# A nanobody against barstar, one variant at a time

The target was barstar, a ribonuclease (barnase) inhibitor, from Actinomadura coerulea: MTSPPHWLTLTSDPVPGAVDGHACRTRAAFFHEAARALDLPDYFGHNWDALLDCLRDLDQPALTVARADELLAEEDPRDLAILLEILAEREVPTTFAAAPERMPVLRTRLAAALP

The starting binder was a 126-residue nanobody: QVQLVESGGGLVQAGGSLRLSCAASGNTFNAKSMGWYRQTPGSQRELVATIEIVMLEFAGNTNYVDSVKGRFTISGDNAKNTVYLQMSSLKPEDTAVYYCNLKKYSYLRGKEYDYWGQGTQVTVSS

A model of the two together, with the target as the first chain:
Amino acid sequence: MTSPPHWLTLTSDPVPGAVDGHACRTRAAFFHEAARALDLPDYFGHNWDALLDCLRDLDQPALTVARADELLAEEDPRDLAILLEILAEREVPTTFAAAPERMPVLRTRLAAALP
Amino acid sequence: QVQLVESGGGLVQAGGSLRLSCAASGNTFNAKSMGWYRQTPGSQRELVATIEIVMLEFAGNTNYVDSVKGRFTISGDNAKNTVYLQMSSLKPEDTAVYYCNLKKYSYLRGKEYDYWGQGTQVTVSS
């Protein structure tokens, strides 16, 4: 991936307070961590459509993920593509952090998630 | 959603040239291609030219219908999110309404979507 979209920042800098990609290797774990990190309402349904609906209703949502190379890594690659599509709809400011040695893995996964 | 605005159509003499432009706005993140189609009354829209979007840039393959090869060129400007159709050696049979198209794939919905502009008239007189 030569250039990420303008709403997506890739960094190897530490990102304190981020959602931990290591804790979000599955879809279910990601929804639990995202609900906490984004302060999603109690009625959040823990599915992609529900996440899209919630993000549409939030004022200035933003997402930061540490160890983003591991985010959804146990799922079909289509799940990362769906997440990126959802974030792109509102151009949700998003930071994906990974150690320098893991950055190539993250970039490969992001490139594969584009149509 | 995506909005497409065409411009550059008009009346031109046979043998002349025109440049069509199509500016895309809205969520184009997962766009796969943009292109131009044309339509005359009583006929279906027909492909004229397409350009693939690769890694969010107009850098992919181009494709043309045989009748315009060597006369028309499709290109894109990433900074303006705009595609162009340079039309040269125009013929009366090129007369049509030209429509800009953008194709997106949605992983969330599992299907492809087409977006269309309003169309711009190109008339080539003898």
């Amino acid at each position: 991936m030569t250039s990420p979209p303008h709403w997506l920042t890739l960094t190897s800098d530490p990102v304190p307070g981020a959602v931990d990609g290591h804790a979000c290797r599955t879809r279910a774990a990601f929804f639990h961590e995202a609900a906490r990190a984004l302060d999603l309402p109690d009625y959040f349904g823990h599915n992609w459509d529900a996440l899209l609906d919630c993000l549409r209703d939030l004022d200035q949502p933003a997402l930061t993920v540490a160890r983003a190379d591991e985010l959804l890594a146990e799922e079909d690659p289509r799940d990362l593509a769906i997440l990126l599509e959802i974030l792109a709809e509102r151009e949700v400011p998003t930071t994906f952090a990974a150690a320098p040695e893991r950055m190539p893995v993250l970039r490969t996964r992001l490139a594969a998630a584009l149509p | 959603q995506v909005q497409l605005v065409e411009s550059g159509g008009g009346l031109v003499q046979a043998g002349g040239s025109l440049r069509l432009s199509c500016a895309a706005s809205g969520n184009t993140f997962n766009a796969k291609s943009m292109g131009w189609y044309r339509q005359t009354p009583g006929s279906q829209r027909e492909l004229v030219a397409t350009i693939e979007i690769v890694m969010l840039e107009f850098a992919g393959n181009t494709n043309y219908v045989d009748s315009v090869k060597g006369r028309f060129t499709i290109s894109g400007d990433n900074a303006k999110n705009t595609v162009y159709l340079q039309m040269s050696s125009l013929k009366p049979e090129d007369t049509a309404v030209y429509y800009c198209n953008l194709k997106k794939y949605s992983y969330l919905r599992g299907k492809e979507y087409d977006y269309w502009g309003q169309g711009t008239q190109v008339t080539v007189s003898s």

The site combined a helical surface of barstar, including Asp49 and the stretch from Arg78 to Glu89, with loop residues near both ends of its chain. The binder's CDR1 and CDR2 loops approached those ends, while CDR3 lay along the helices. Residues are numbered sequentially along each chain, with no antibody numbering scheme.

All structures and binding outcomes here were computed, not measured. Each variant was made from, and compared with, the best design so far, called the baseline. Substitutions always refer to the binder.

## 1. Leu56Val

Consider Leu56Val, which worsened predicted binding. In CDR2, Leu56 had rested against barstar's Pro5, whereas valine only grazed the target's Ser3. Both side chains are hydrophobic, but valine is a carbon shorter and probably could not reach the proline ring. The starting design remained the baseline.

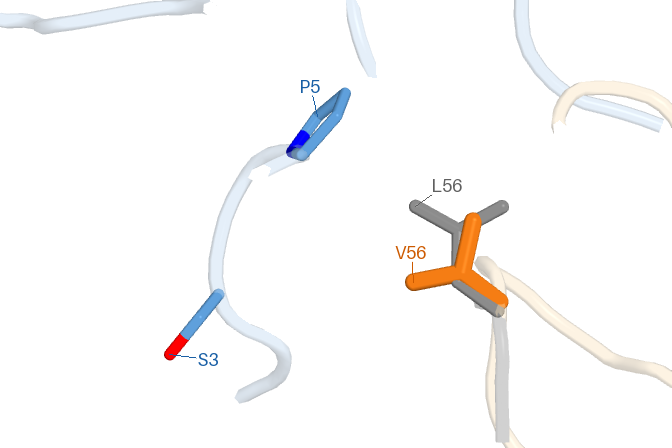
Leu56Val near barstar's Ser3 and Pro5, with the old side chain gray, the new one orange and target residues blue. Throughout, dashed lines are the polar contacts of just the one model drawn; a bond that most other predictions lack is treated as absent in the text.

## 2. Ser106Arg

According to the prediction, Ser106Arg made the binder far worse at holding the target. Ser106, in CDR3, had hydrogen-bonded to barstar's Glu85, and the arginine variant could not be placed reliably. Arginine might seem a natural partner for glutamate, but a long side chain may not fit where a small hydroxyl did. Serine stayed.

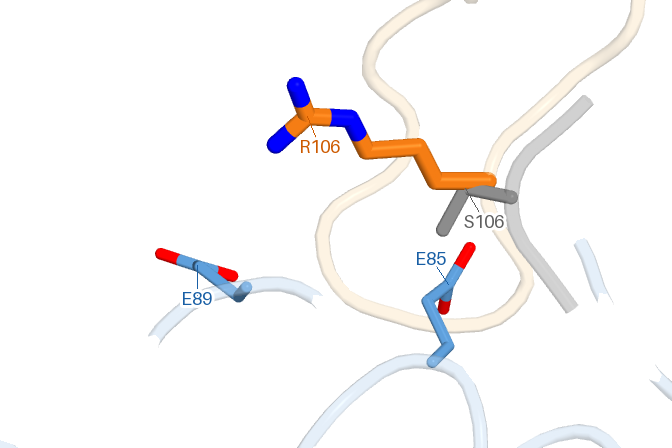
Ser106Arg beside barstar's Glu85 and Glu89.

## 3. Tyr105Gly/Tyr107Arg

The Tyr105Gly/Tyr107Arg complex was predicted to be much weaker than the baseline, and its arrangement was uncertain. In CDR3, Tyr105 had made no consistent target contact, while Tyr107 had lain against barstar's Arg78, Ala81 and Ile82, with a backbone hydrogen bond to Glu85. Glycine could have loosened the loop, or arginine could have suited that largely nonpolar patch poorly. Neither was kept.

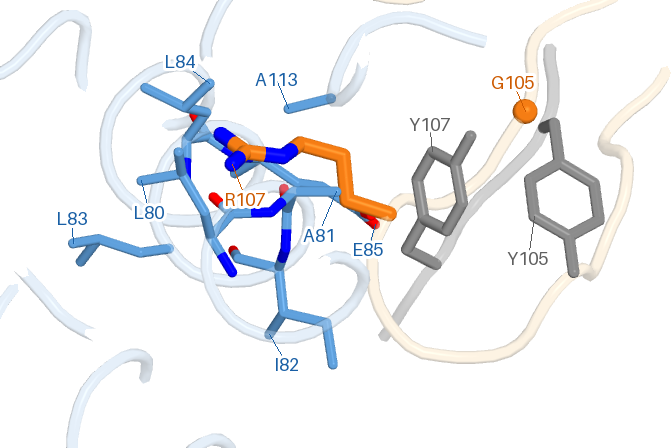
Tyr105Gly/Tyr107Arg laid onto the earlier design's pose, near barstar's Ala81, Ile82, Leu84 and Glu85.

## 4. Asn27Glu/Leu56Phe

For Asn27Glu/Leu56Phe, the computed effect on binding was unfavorable. Asn27, in CDR1, had brushed barstar's Ala88 and Glu89; glutamate brushed only Glu89. Phe56 kept the target's Pro5 and added Met1, Pro4 and Leu114. Elsewhere, the binder's Tyr105 gained barstar's Pro115, and its Arg109 came close to barstar's Arg56. Like charges near Glu89 and Arg56 may have outweighed the extra packing, but neither substitution could be blamed alone. Both were dropped.

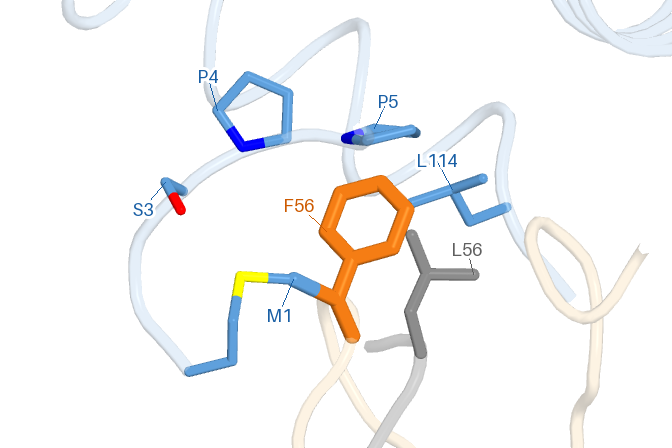
Leu56Phe among barstar's Met1, Pro4, Pro5 and Leu114.

## 5. Asn27Phe

Think of Asn27Phe as a large downgrade to predicted binding. The asparagine had only skimmed barstar's Ala88 and Glu89, yet with phenylalanine no dependable binding geometry emerged. Such faint contacts do not explain the loss, although asparagine may have helped shape CDR1. The baseline was unchanged.

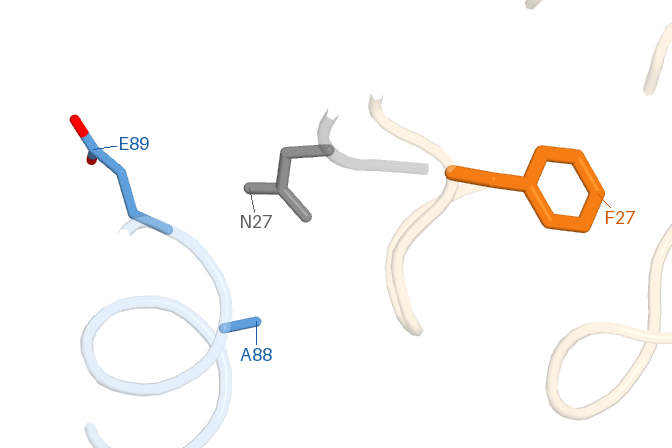
Asn27Phe laid onto the earlier design's pose, beside barstar's Ala88 and Glu89.

## 6. Phe29Leu

Consider Phe29Leu, which sharply worsened predicted binding. Phe29, in CDR1, had nestled among barstar's Pro5, Trp7, Leu84, Ala88 and Leu114, a hydrophobic pocket formed by a helix and both chain ends. The leucine variant had no trustworthy placement. Hydrophobicity alone was apparently insufficient, and the ring's flat shape probably mattered. Phenylalanine was retained.

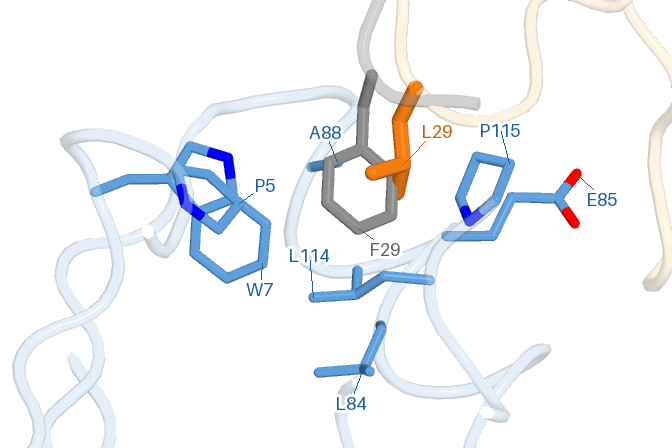
Phe29Leu with barstar's Pro5, Trp7, Leu84, Ala88 and Leu114.

## 7. Ser33Thr/Met55Gly

According to the prediction, Ser33Thr/Met55Gly made the binder better at holding the target. Position 33, in CDR1, had no lasting target contact before or after. In CDR2, Met55 had leaned on barstar's Met1 and Ala111, whereas glycine just skirted Leu114. These contacts do not explain the gain, which could have come from either substitution adjusting a loop. Both entered the new baseline.

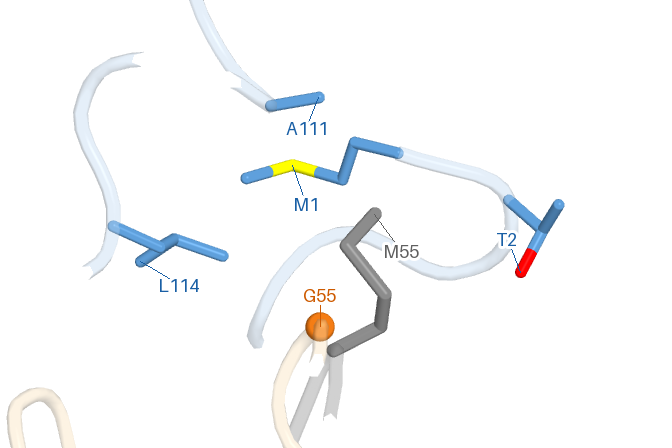
Met55Gly near barstar's Met1, Ala111 and Leu114.

## 8. Asn30Leu/Leu56Val

The Asn30Leu/Leu56Val complex was expected to be far less tight than the baseline. In CDR1, Asn30 had touched barstar's Pro115, and leucine added Glu85 and Leu114. Meanwhile, position 56 traded the target's Pro5 and Leu114 for a glancing contact with Ser3. Valine had already lowered predicted binding on an earlier baseline, and a nonpolar group against Glu85 may have added a cost. Neither was carried forward.

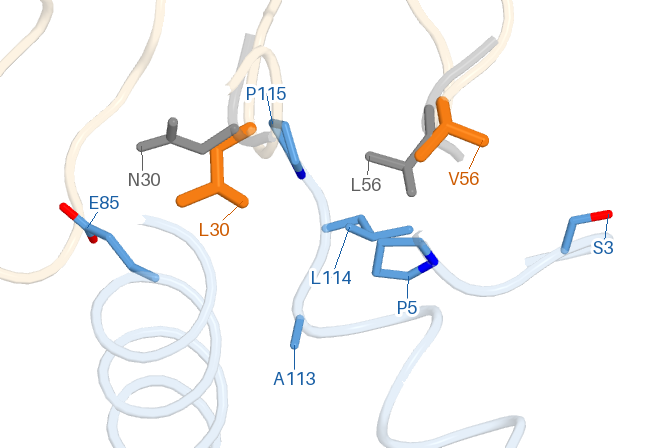
Asn30Leu/Leu56Val near barstar's Ser3, Pro5, Glu85, Leu114 and Pro115.

## 9. Met34Val

The computed effect of Met34Val on binding was strongly unfavorable. Neither side chain at this CDR1 position steadily touched barstar, so contacts offer no explanation. This position usually points into the nanobody core, where a shorter, branched residue might have altered the support beneath the loop. Methionine stayed.

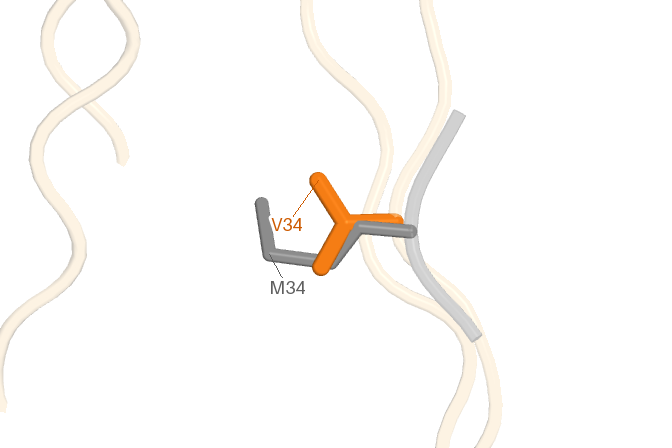
Met34Val, with no target residue close enough to be drawn.

## 10. Tyr107Glu/Leu108Phe

Think of Tyr107Glu/Leu108Phe as a major step down in predicted binding. Tyr107 had covered barstar's Arg78, Ala81 and Pro115, Leu108 had met Ile82, and both had hydrogen-bonded to Glu85 through their backbones. The variant's position on the target was unresolved. A new negative charge near Glu85 or extra bulk against Ile82 could each have been responsible. Both were discarded.

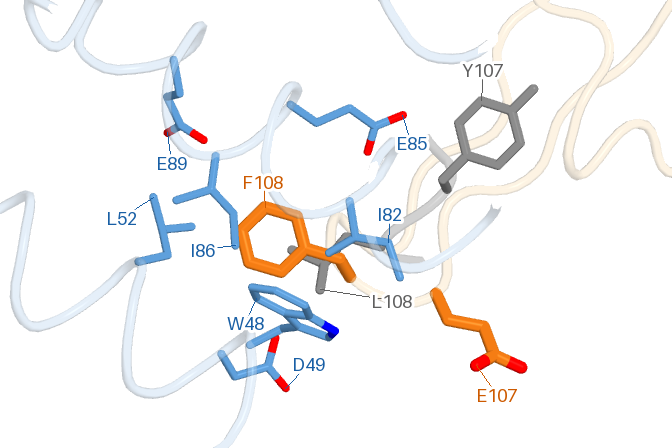
Tyr107Glu/Leu108Phe near barstar's Trp48, Asp49, Ile82 and Glu85.

## 11. Tyr107Phe

Consider Tyr107Phe, which improved predicted binding. Without the hydroxyl, the ring left barstar's Arg78, kept Ala81 and Pro115, and gained Ile82 and Leu114. The backbone hydrogen bond to Glu85 survived. A wholly nonpolar ring probably settled better into this hydrophobic patch, consistent with the poor predictions for both variants carrying a charge here. This became the baseline.

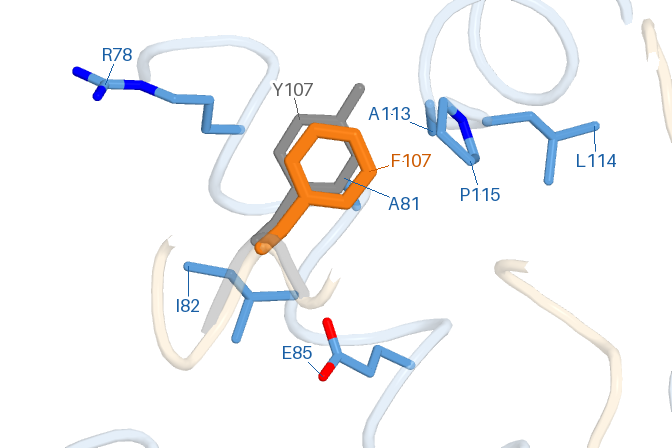
Tyr107Phe with barstar's Arg78, Ala81, Ile82, Glu85, Leu114 and Pro115.

## 12. Tyr105Met

According to the prediction, Tyr105Met left the binder worse at holding the target. Tyrosine had lightly touched barstar's Pro115; methionine made no consistent contact, and the binder sat differently. The ring may have helped orient CDR3 more than its slight contact suggested. Tyrosine was kept.

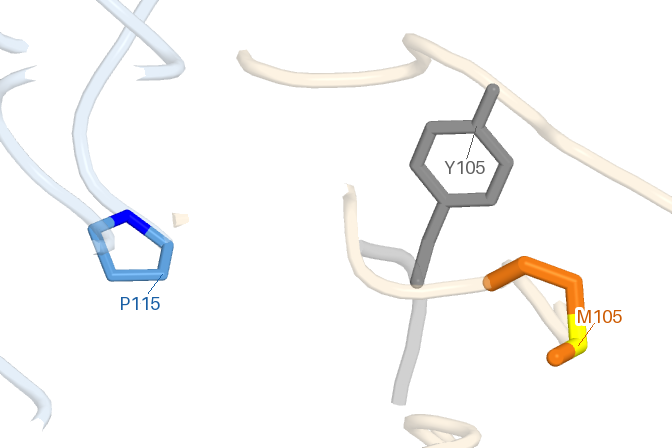
Tyr105Met beside barstar's Pro115.

## 13. Leu56Gly

The Leu56Gly complex was modelled as much weaker than the baseline. Leucine had rested on barstar's Leu114, and glycine held no stable contact. The changes spread: the binder's Asn30 gained barstar's Pro115 but lost a hydrogen bond to Glu85, while its Lys32 lost Pro115 and its Phe107 lost Leu114. Leu56 seemed to brace the neighboring loops' contacts as well as supply its own, and it stayed.

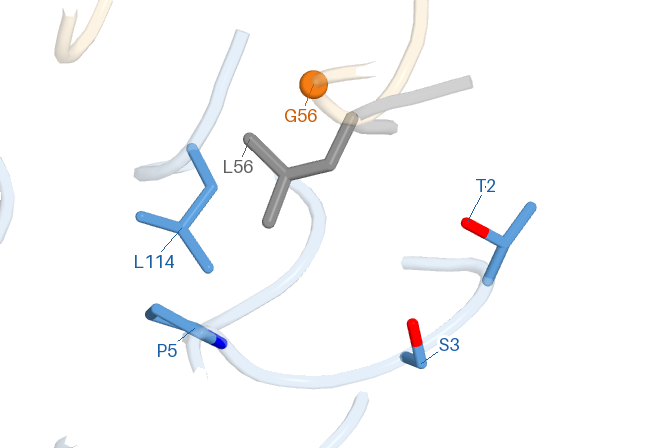
Leu56Gly near barstar's Thr2, Ser3, Pro5 and Leu114.

## 14. Gly55Leu

For Gly55Leu, the computed effect on binding was essentially neutral. Glycine had grazed barstar's Leu114, while leucine sat against Ala111. There was apparently room for a side chain, but hydrophobic bulk brought no clear benefit. The baseline kept glycine.

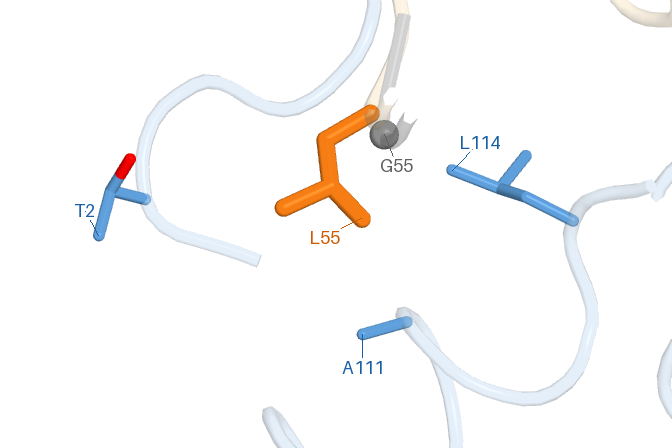
Gly55Leu near barstar's Thr2, Ala111 and Leu114.

## 15. Phe29Gln

Think of Phe29Gln as a severe downgrade to predicted binding. Phenylalanine had contacted barstar's Pro5, Trp7, Leu84, Glu85, Ala88 and Leu114, and with glutamine the complex could not be modelled with confidence. Like leucine, glutamine lacks the ring, and its amide probably found few partners in this mostly nonpolar pocket. It was rejected.

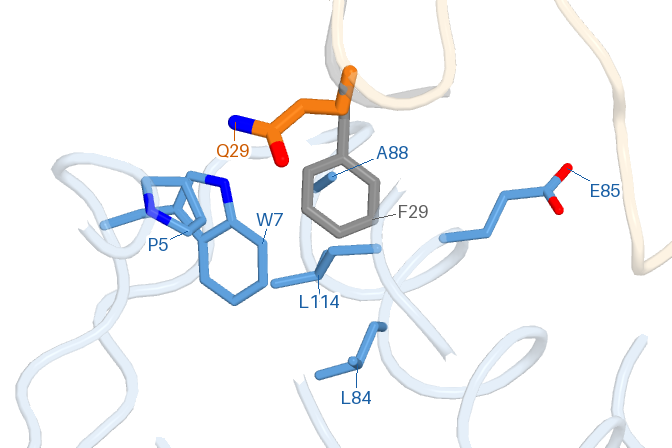
Phe29Gln with barstar's Pro5, Trp7, Leu84, Glu85, Ala88 and Leu114.

## 16. Gly55Glu

Consider Gly55Glu, which strengthened predicted binding. Where glycine had only brushed barstar's Leu114, glutamate lay against both Ala111 and Leu114, and the binder's Asn30 gained the target's Pro115. No salt bridge appeared for the new charge. Its aliphatic stem may have packed while its carboxylate stayed in water, an option leucine lacked. Glu55 joined the baseline.

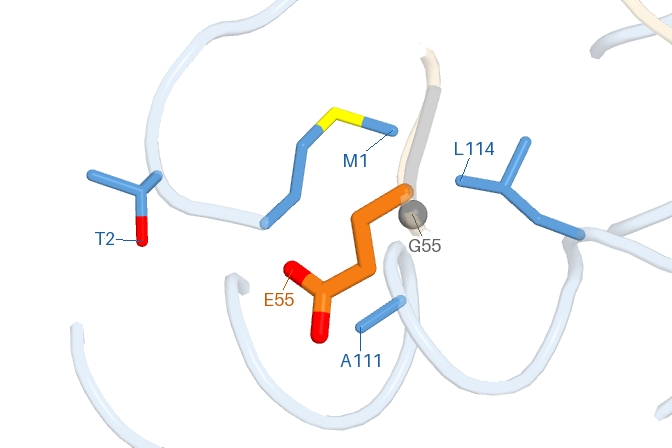
Gly55Glu near barstar's Met1, Thr2, Ala111 and Leu114.

## 17. Phe29Tyr

According to the prediction, Phe29Tyr made the binder far worse at holding the target. The ring's fit among barstar's Pro5, Trp7, Leu84 and their neighbors gave way to an uncertain placement. Tyrosine adds only a hydroxyl, so the pocket probably had neither room nor a partner for it. With leucine and glutamine also faring poorly, a close match to phenylalanine seemed necessary, and the baseline stood.

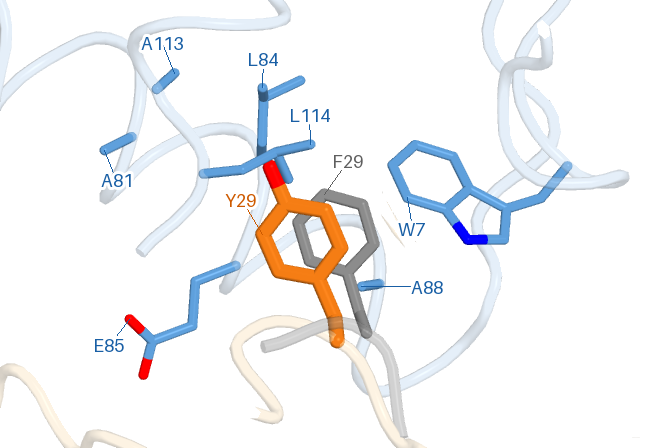
Phe29Tyr laid onto the earlier design's pose, near barstar's Trp7, Leu84, Glu85, Ala88 and Leu114.

## 18. Phe29Tyr/Leu56Val

The Phe29Tyr/Leu56Val complex was predicted to be far weaker than the baseline and had no reliable arrangement. Phe29 and Leu56 had both contacted barstar's Pro5 and Leu114, so the substitutions altered the same hydrophobic cluster. Each had lowered predicted binding alone, and shortening one side chain evidently did not compensate for enlarging the other. Neither was adopted.

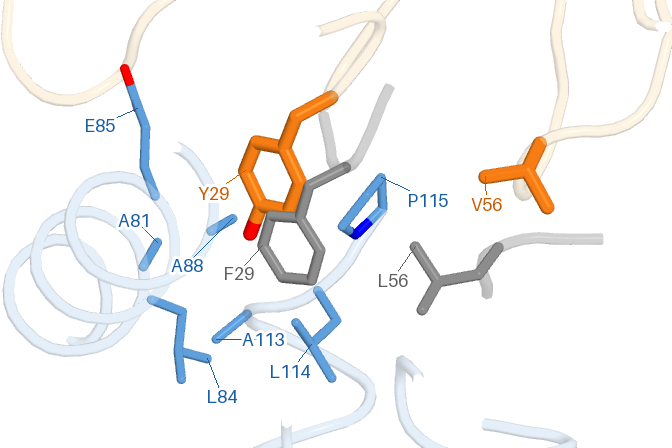
Phe29Tyr/Leu56Val near barstar's Ala81, Leu84, Glu85, Ala88 and Leu114.

## The final design

The best design was variant 16, which carried Ser33Thr/Met55Glu/Tyr107Phe relative to the start. Its predicted binding was far better than the starting design's, and its interface was modelled with confidence.

Its sequence was: QVQLVESGGGLVQAGGSLRLSCAASGNTFNAKTMGWYRQTPGSQRELVATIEIVELEFAGNTNYVDSVKGRFTISGDNAKNTVYLQMSSLKPEDTAVYYCNLKKYSFLRGKEYDYWGQGTQVTVSS

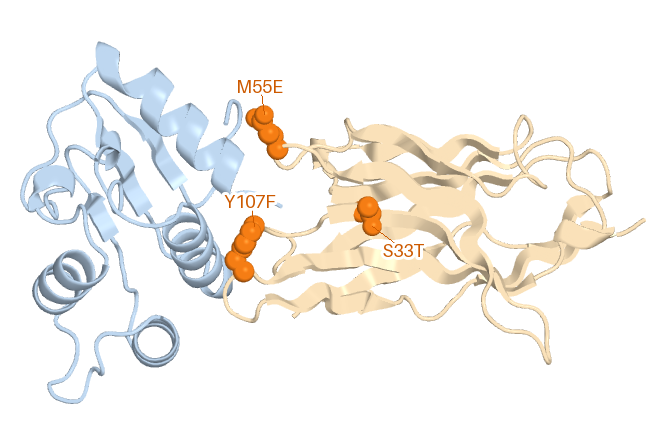
The whole final complex, with barstar pale blue, the binder pale orange and side chains that differ from the start as orange spheres.

## What barstar wants from a binder

The predictions favored closely fitted hydrophobic side chains: Phe29 in barstar's pocket around Pro5, Trp7 and Leu84; Leu56 against its Pro5 and Leu114; and Phe107 across its Ala81, Ile82, Leu114 and Pro115. Glutamate did best at binder position 55, beside the target's Ala111 and Leu114.

The polar anchor was barstar's Glu85, hydrogen-bonded to the binder's Asn30 and Ser106 and to the backbones of Phe107 and Leu108. Binder Leu108 also met the target's Ile82, while Asn30, Lys32 and Tyr105 lay against its Pro115. The binder's Arg109 formed a salt bridge with barstar's Asp49, though that pairing was never tested by substitution.

In the binder, the predictions argued against replacing Phe29, shortening Leu56 or putting a long side chain at 106. They also disfavored charge at 107, although that was seen only alongside other substitutions. Finally, they favored keeping Asn27, Met34 and Tyr105, where little or no target contact did not make a residue safe to change.